# Side-chain swaps in a minibinder against a bacterial PTS EIIA domain

The target was a bacterial PTS EIIA type-2 domain-containing protein.

Target sequence: MLLSSVLSPTSILLPIKSEERDSVIRELLEVMQFDSEEISREKIYSAILEREAVSSTGIGEGVAIPHAKCDIQEEMVIAFGITEKPVDFHAMDGKPVRIVFLLLSRKNAAGPHIRMLANIARLMRNDRFAKKILLCKTRGEVLHLITEEESEETK

Starting binder sequence: SPDTAGARIRRALLEEIKAELPEFTDAERRELRRRARAVLAADRRGDHREGARLFTELADYFAELDERR

Every structure and binding outcome described here was predicted by computation, not measured.

## Trial 1

The verdict on swapping binder Ile9 to Phe was greatly improved predicted binding. In helix 1, isoleucine had rested against target Ile59, Ala121 and Arg125. Phenylalanine kept Ile59 and Ala121, left Arg125, and reached target Ile65 and Met92, suggesting that the larger ring filled this nonpolar patch better. This variant became the running best.

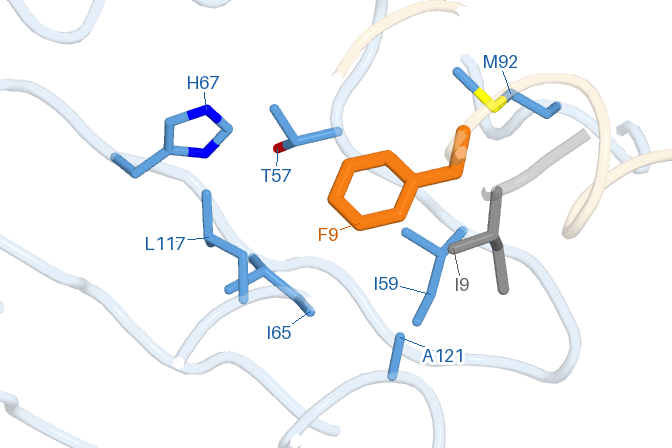
Binder Ile9 (gray) to Phe (orange), with target residues in blue, including Ile59, Ile65, Met92 and Ala121. These views use one predicted model apiece and draw its polar contacts as dashes; some don't hold up in repeat predictions, and the text doesn't count them.

## Trial 2

For the Phe62 to Ile variant, predicted affinity fell far below the running best. The ring on binder helix 3 had covered target Ala110, Gly111 and Ile114. Isoleucine lost Ile114, probably because the shorter, branched side chain could not span that surface. Phe62 stayed.

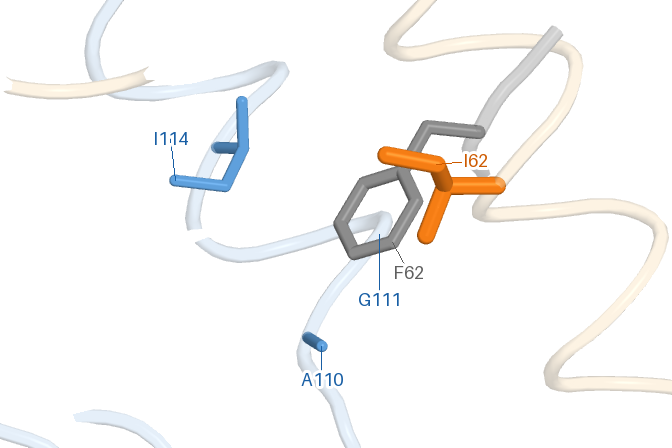
Binder Phe62 to Ile, beside target Ala110, Gly111 and Ile114.

## Trial 3

The Ala59 to Arg variant was predicted to perform far worse than the running best. Alanine in helix 3 had only grazed target Ile114, Arg115 and Ala118. Arginine lay against target Arg115, while binder Phe9 lost target Ile65. Added bulk and like charge may have disturbed the fit, and the swap was dropped.

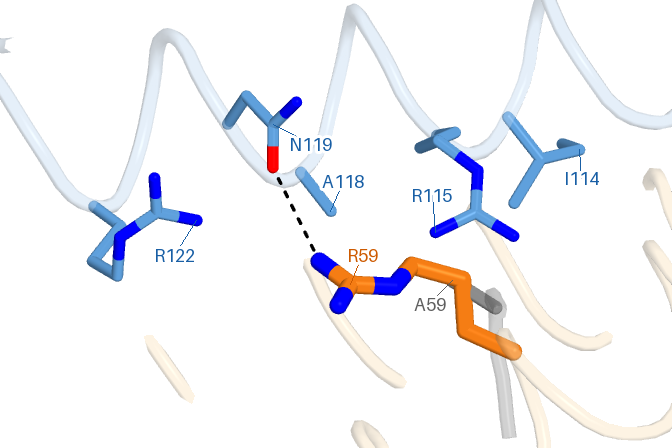
Binder Ala59 to Arg, near target Ile114, Arg115 and Ala118.

## Trial 4

With Ala5 to Pro, computed binding persisted essentially unchanged from the running best. Both residues touched target Met92 and Asp93. The position lay near the start of helix 1, where proline is often tolerated. Ala5 was retained.

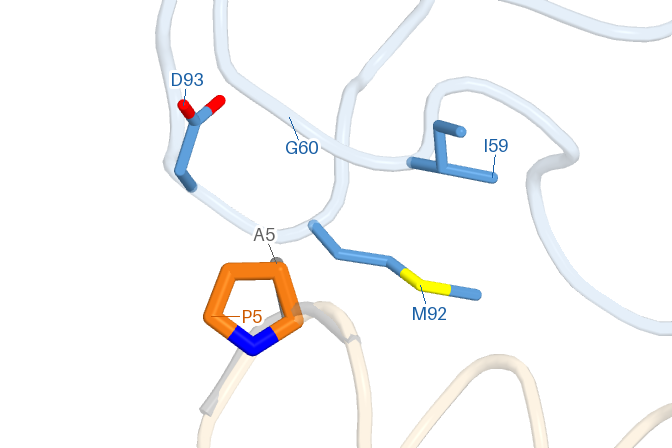
Binder Ala5 to Pro, near target Met92 and Asp93.

## Trial 5

In the variant combining Ile17 to Arg, Glu20 to Gln and Phe62 to Leu, predicted recognition of the target was far poorer than in the running best. In helix 1, Arg17 gave up a nonpolar contact with target Ile114, and Gln20 reduced the salt bridge with target Lys69 to a hydrogen bond. Leu62 kept the ring's partners. Either helix 1 loss could have mattered, but neither was isolated. No swap was kept.

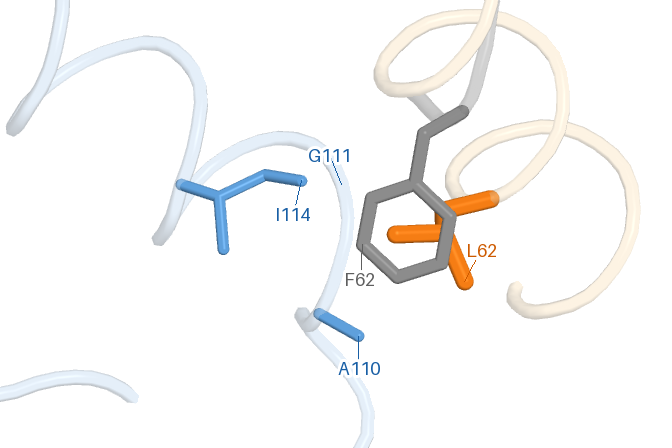
Binder Phe62 to Leu, beside target Ala110, Gly111 and Ile114.

## Trial 6

The verdict on Ser1 to Pro, Phe9 to Ile and Ala19 to Pro was sharply reduced predicted binding. Binder Ile9 lost target Ile65 and Met92, undoing the first trial's gain. Neither proline held a target contact, though Pro19 may have strained helix 1. The running best stood.

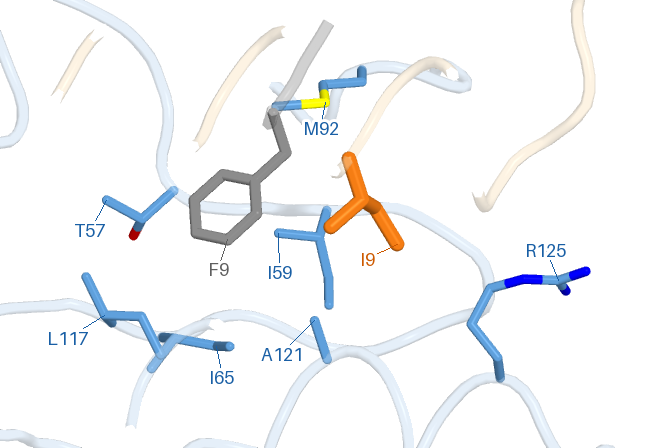
Binder Phe9 to Ile, among target Ile59, Ile65, Met92 and Arg125.

## Trial 7

For Ala19 to Lys, Glu23 to Gln and Glu64 to Asp together, predicted affinity stayed about level with the running best. Binder positions 19 and 23 had no lasting target contact, and either acid at position 64 merely brushed target Arg115. These peripheral swaps were not carried forward.

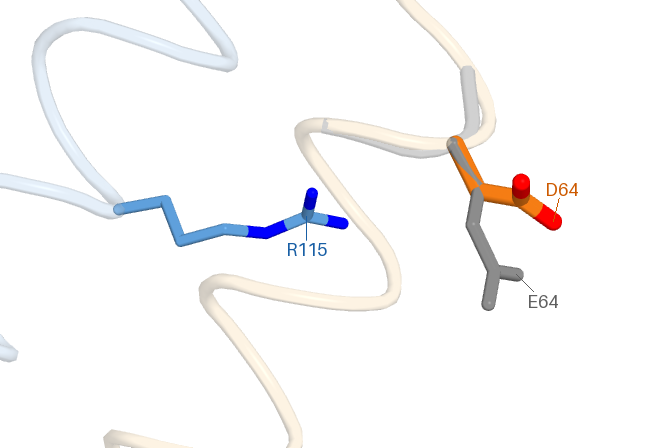
Binder Glu64 to Asp, near target Arg115.

## Trial 8

The variant with Asp60 to Arg, Phe62 to Leu and Arg69 to Tyr was modelled to perform far worse than the running best. Reversing the charge at binder position 60 removed a salt bridge and backbone hydrogen bond with target Arg115, a plausible cost. Leu62 also lost target Ala110, so the cause remained uncertain. The binder's terminal residue 69 engaged nothing in either form. The set was discarded.

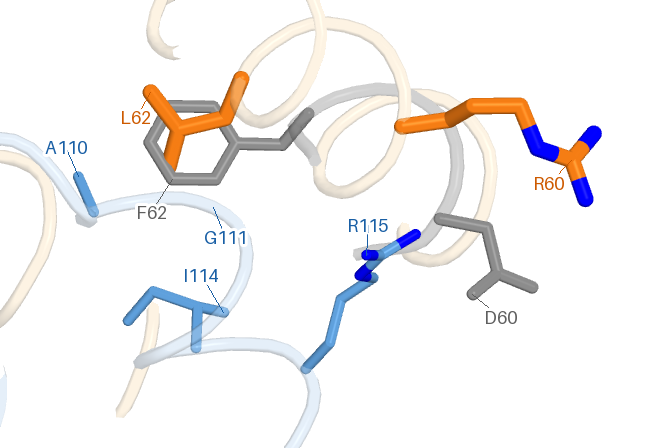
Binder Phe62 to Leu and Asp60 to Arg, with target Ala110, Gly111, Ile114 and Arg115.

## Trial 9

With Pro2 to Trp, Leu13 to Tyr and Asp66 to His, computed binding deteriorated severely. In the running best, Pro2 touched target Glu61, Leu13 met target Leu117, and Asp66 hydrogen-bonded to the target backbone at Ala110 and Gly111. The variant could not be placed reliably on the target, leaving no new contacts to explain the result. It was set aside.

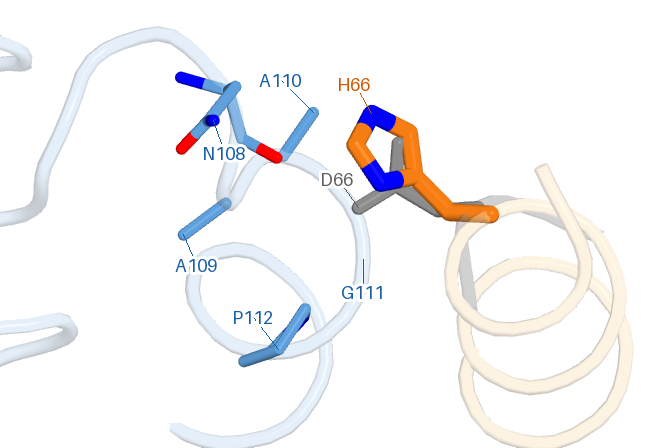
Binder Asp66 to His, with target Asn108 through Pro112.

## Trial 10

In the variant carrying Phe9 to Ile, Arg10 to Lys and Leu13 to Trp, predicted recognition was far poorer than in the running best. Ile9 retained only target Ile59, while Trp13 spread from target Leu117 onto Ile59, Ile65 and Ala121. Lys10 no longer held a like charge near target Arg125. Neither change apparently made up for losing Phe9, and none of the swaps was kept.

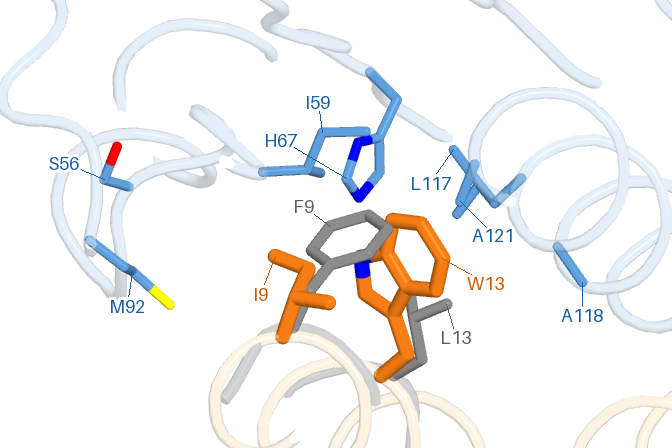
Binder Leu13 to Trp and Phe9 to Ile, near target Ile59, Leu117 and Ala121.

## Trial 11

The verdict on Glu20 to Arg was reduced predicted binding. Arginine still touched target Ala110 but lost the salt bridge to target Lys69, suggesting that negative charge was what suited this site. Glu20 stayed.

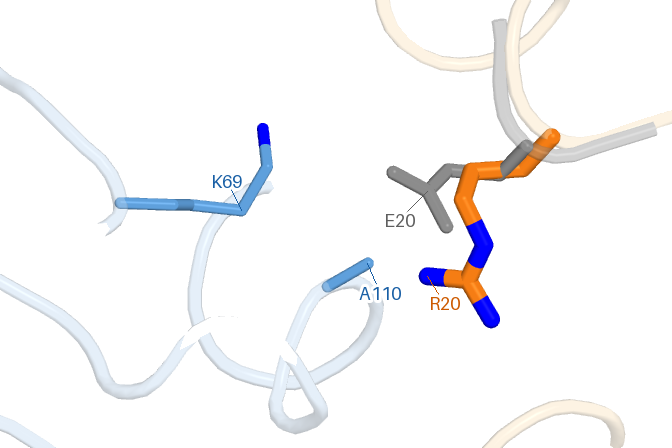
Binder Glu20 to Arg, beside target Lys69 and Ala110.

## Trial 12

For Phe9 to Leu, predicted affinity fell steeply relative to the running best. Leucine kept target Ala121 but lost Ile59, Ile65 and Met92. As with isoleucine, being nonpolar seemed insufficient without the ring's size and shape. Phe9 remained.

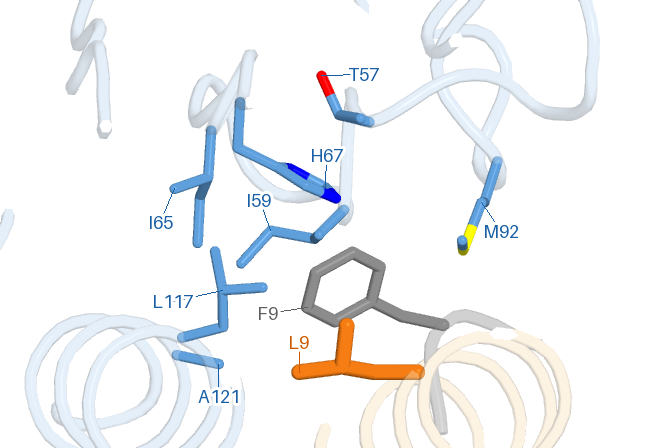
Binder Phe9 to Leu, among target Ile59, Ile65, Met92 and Ala121.

## Trial 13

The variant with Glu23 to Lys, Ala52 to Met and Asp66 to Met was predicted to perform better than the running best. In helix 3, Ala52 had made no stable contact, whereas Met52 reached target Ala118, Ala121, Arg122 and Arg125. Met66 stayed against target Gly111 but lost aspartate's hydrogen bonds, and position 23 remained uninvolved. Binder Gly6 gained a backbone hydrogen bond with target Ile59, and Phe9 traded target Met92 for Thr57.

The packing around Met52 was a plausible contributor, although no variant isolated it. All three swaps entered the running best.

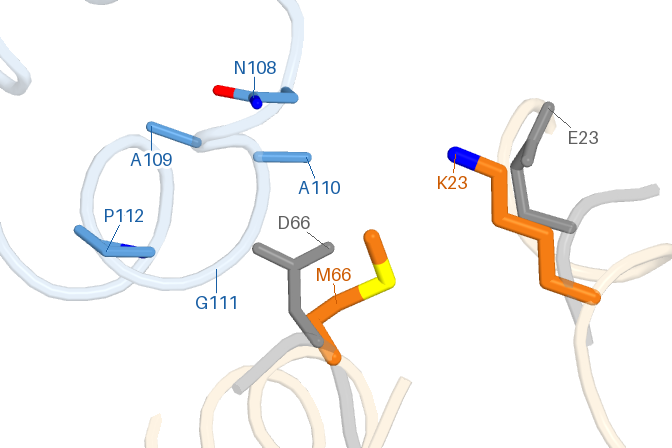
Binder Asp66 to Met and Glu23 to Lys, with target Asn108 through Pro112.

## Trial 14

With Ala63 to Glu, computed binding deteriorated relative to the running best. Alanine in helix 3 had nestled against target Gly111 and Arg115. Glutamate added target Pro112 and a salt bridge to Arg115, but binder Gly6 lost its backbone hydrogen bond and Met52 lost target Ala118 and Ala121. The larger residue may have shifted the binder enough to outweigh the new charge pair. Ala63 stayed.

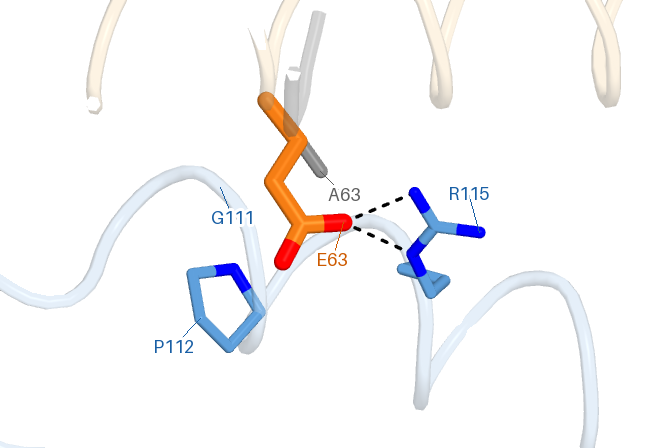
Binder Ala63 to Glu, beside target Gly111, Pro112 and Arg115.

## Trial 15

In the variant with Leu13 to Met, Arg37 to Glu and Met52 to Asp, predicted recognition was far poorer than in the running best. Asp52 exchanged broad packing for a salt bridge with target Arg125, and Met13 traded target Ile114 for Ala118. Position 37 in helix 2 stayed out of contact, while binder Gly6 lost its bond to target Ile59. Reduced packing probably contributed, and the set was dropped.

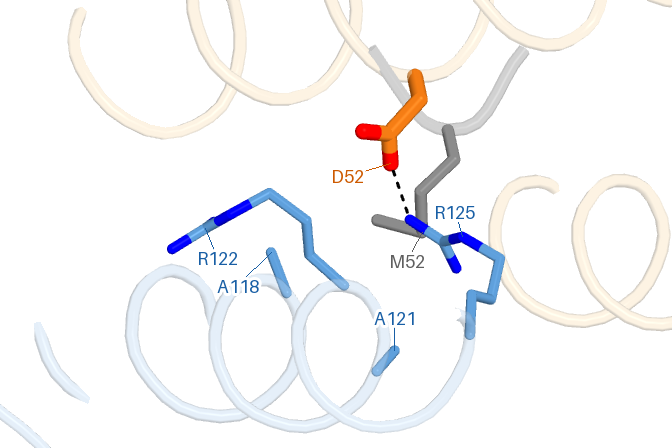
Binder Met52 to Asp, near target Ala118, Ala121, Arg122 and Arg125.

## Trial 16

The verdict on Glu16 to Arg, Met52 to Asp and Asp60 to Ala was reduced predicted binding. Arg16 hydrogen-bonded to target His67 and His113, but put a like charge beside target Arg51 in place of a salt bridge. Ala60 lost the bridge to target Arg115, and binder Glu20 lost its bridge to target Lys69. Asp52 paired with target Arg125 but left Ala118 and Ala121. These effects could not be separated, and the running best stood.

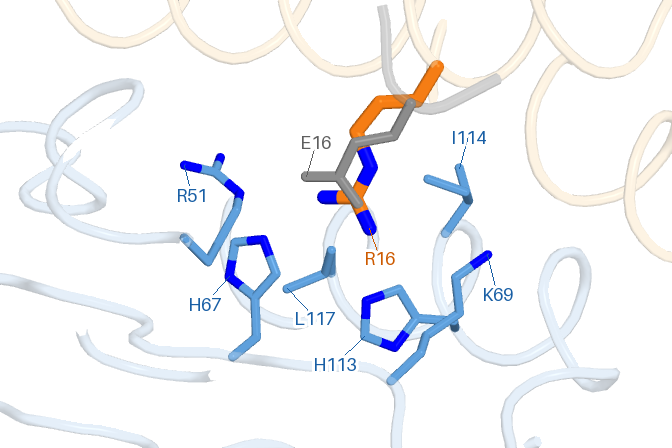
Binder Glu16 to Arg, near target Arg51, His67 and His113.

## Trial 17

For Met66 to Thr, predicted affinity stayed roughly level with the running best. Both side chains, late in helix 3, touched target Gly111, so methionine's length appeared unnecessary there. Met66 was retained.

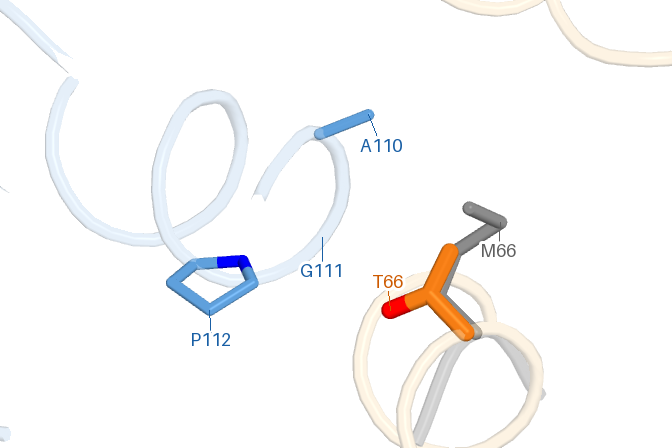
Binder Met66 to Thr, beside target Ala110, Gly111 and Pro112.

## The overall best design

The trial 13 design was the overall best, with a confidently modelled interface and far better predicted binding than the start. It carried Ile9 to Phe, Glu23 to Lys, Ala52 to Met and Asp66 to Met.

Final binder sequence: SPDTAGARFRRALLEEIKAELPKFTDAERRELRRRARAVLAADRRGDHREGMRLFTELADYFAELMERR

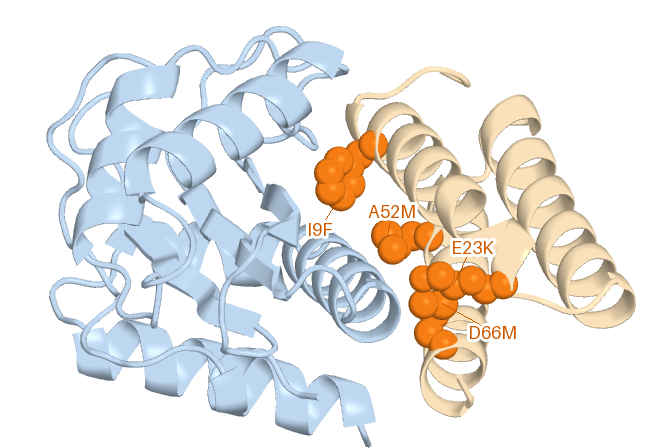
The final complex, with the target pale blue, the binder pale orange and side chains that differ from the start as orange spheres.

## What the predictions favored

The predictions favored nonpolar packing from binder helices 1 and 3. The clearest preferences were for Phe9 against target Ile59, Ile65 and Ala121, and Phe62 across target Ala110, Gly111 and Ile114. Binder Leu13 and Ile17 also met target Ile114, and Met52 lay along the target helix from Ala118 to Arg125, though these were tested only in combinations.

Around that core, the models favored acids facing the target's basic residues: binder Glu20 with target Lys69 and, on less direct evidence, Glu16 with target Arg51 and Asp60 with target Arg115. Binder positions 5, 19, 23, 64 and 66 tolerated some variation.

The changes to avoid, by these predictions, were replacing either interface ring with a smaller aliphatic side chain, reversing those acidic charges, putting long charged residues in place of binder Ala59 or Ala63, and gaining a salt bridge at the expense of packing.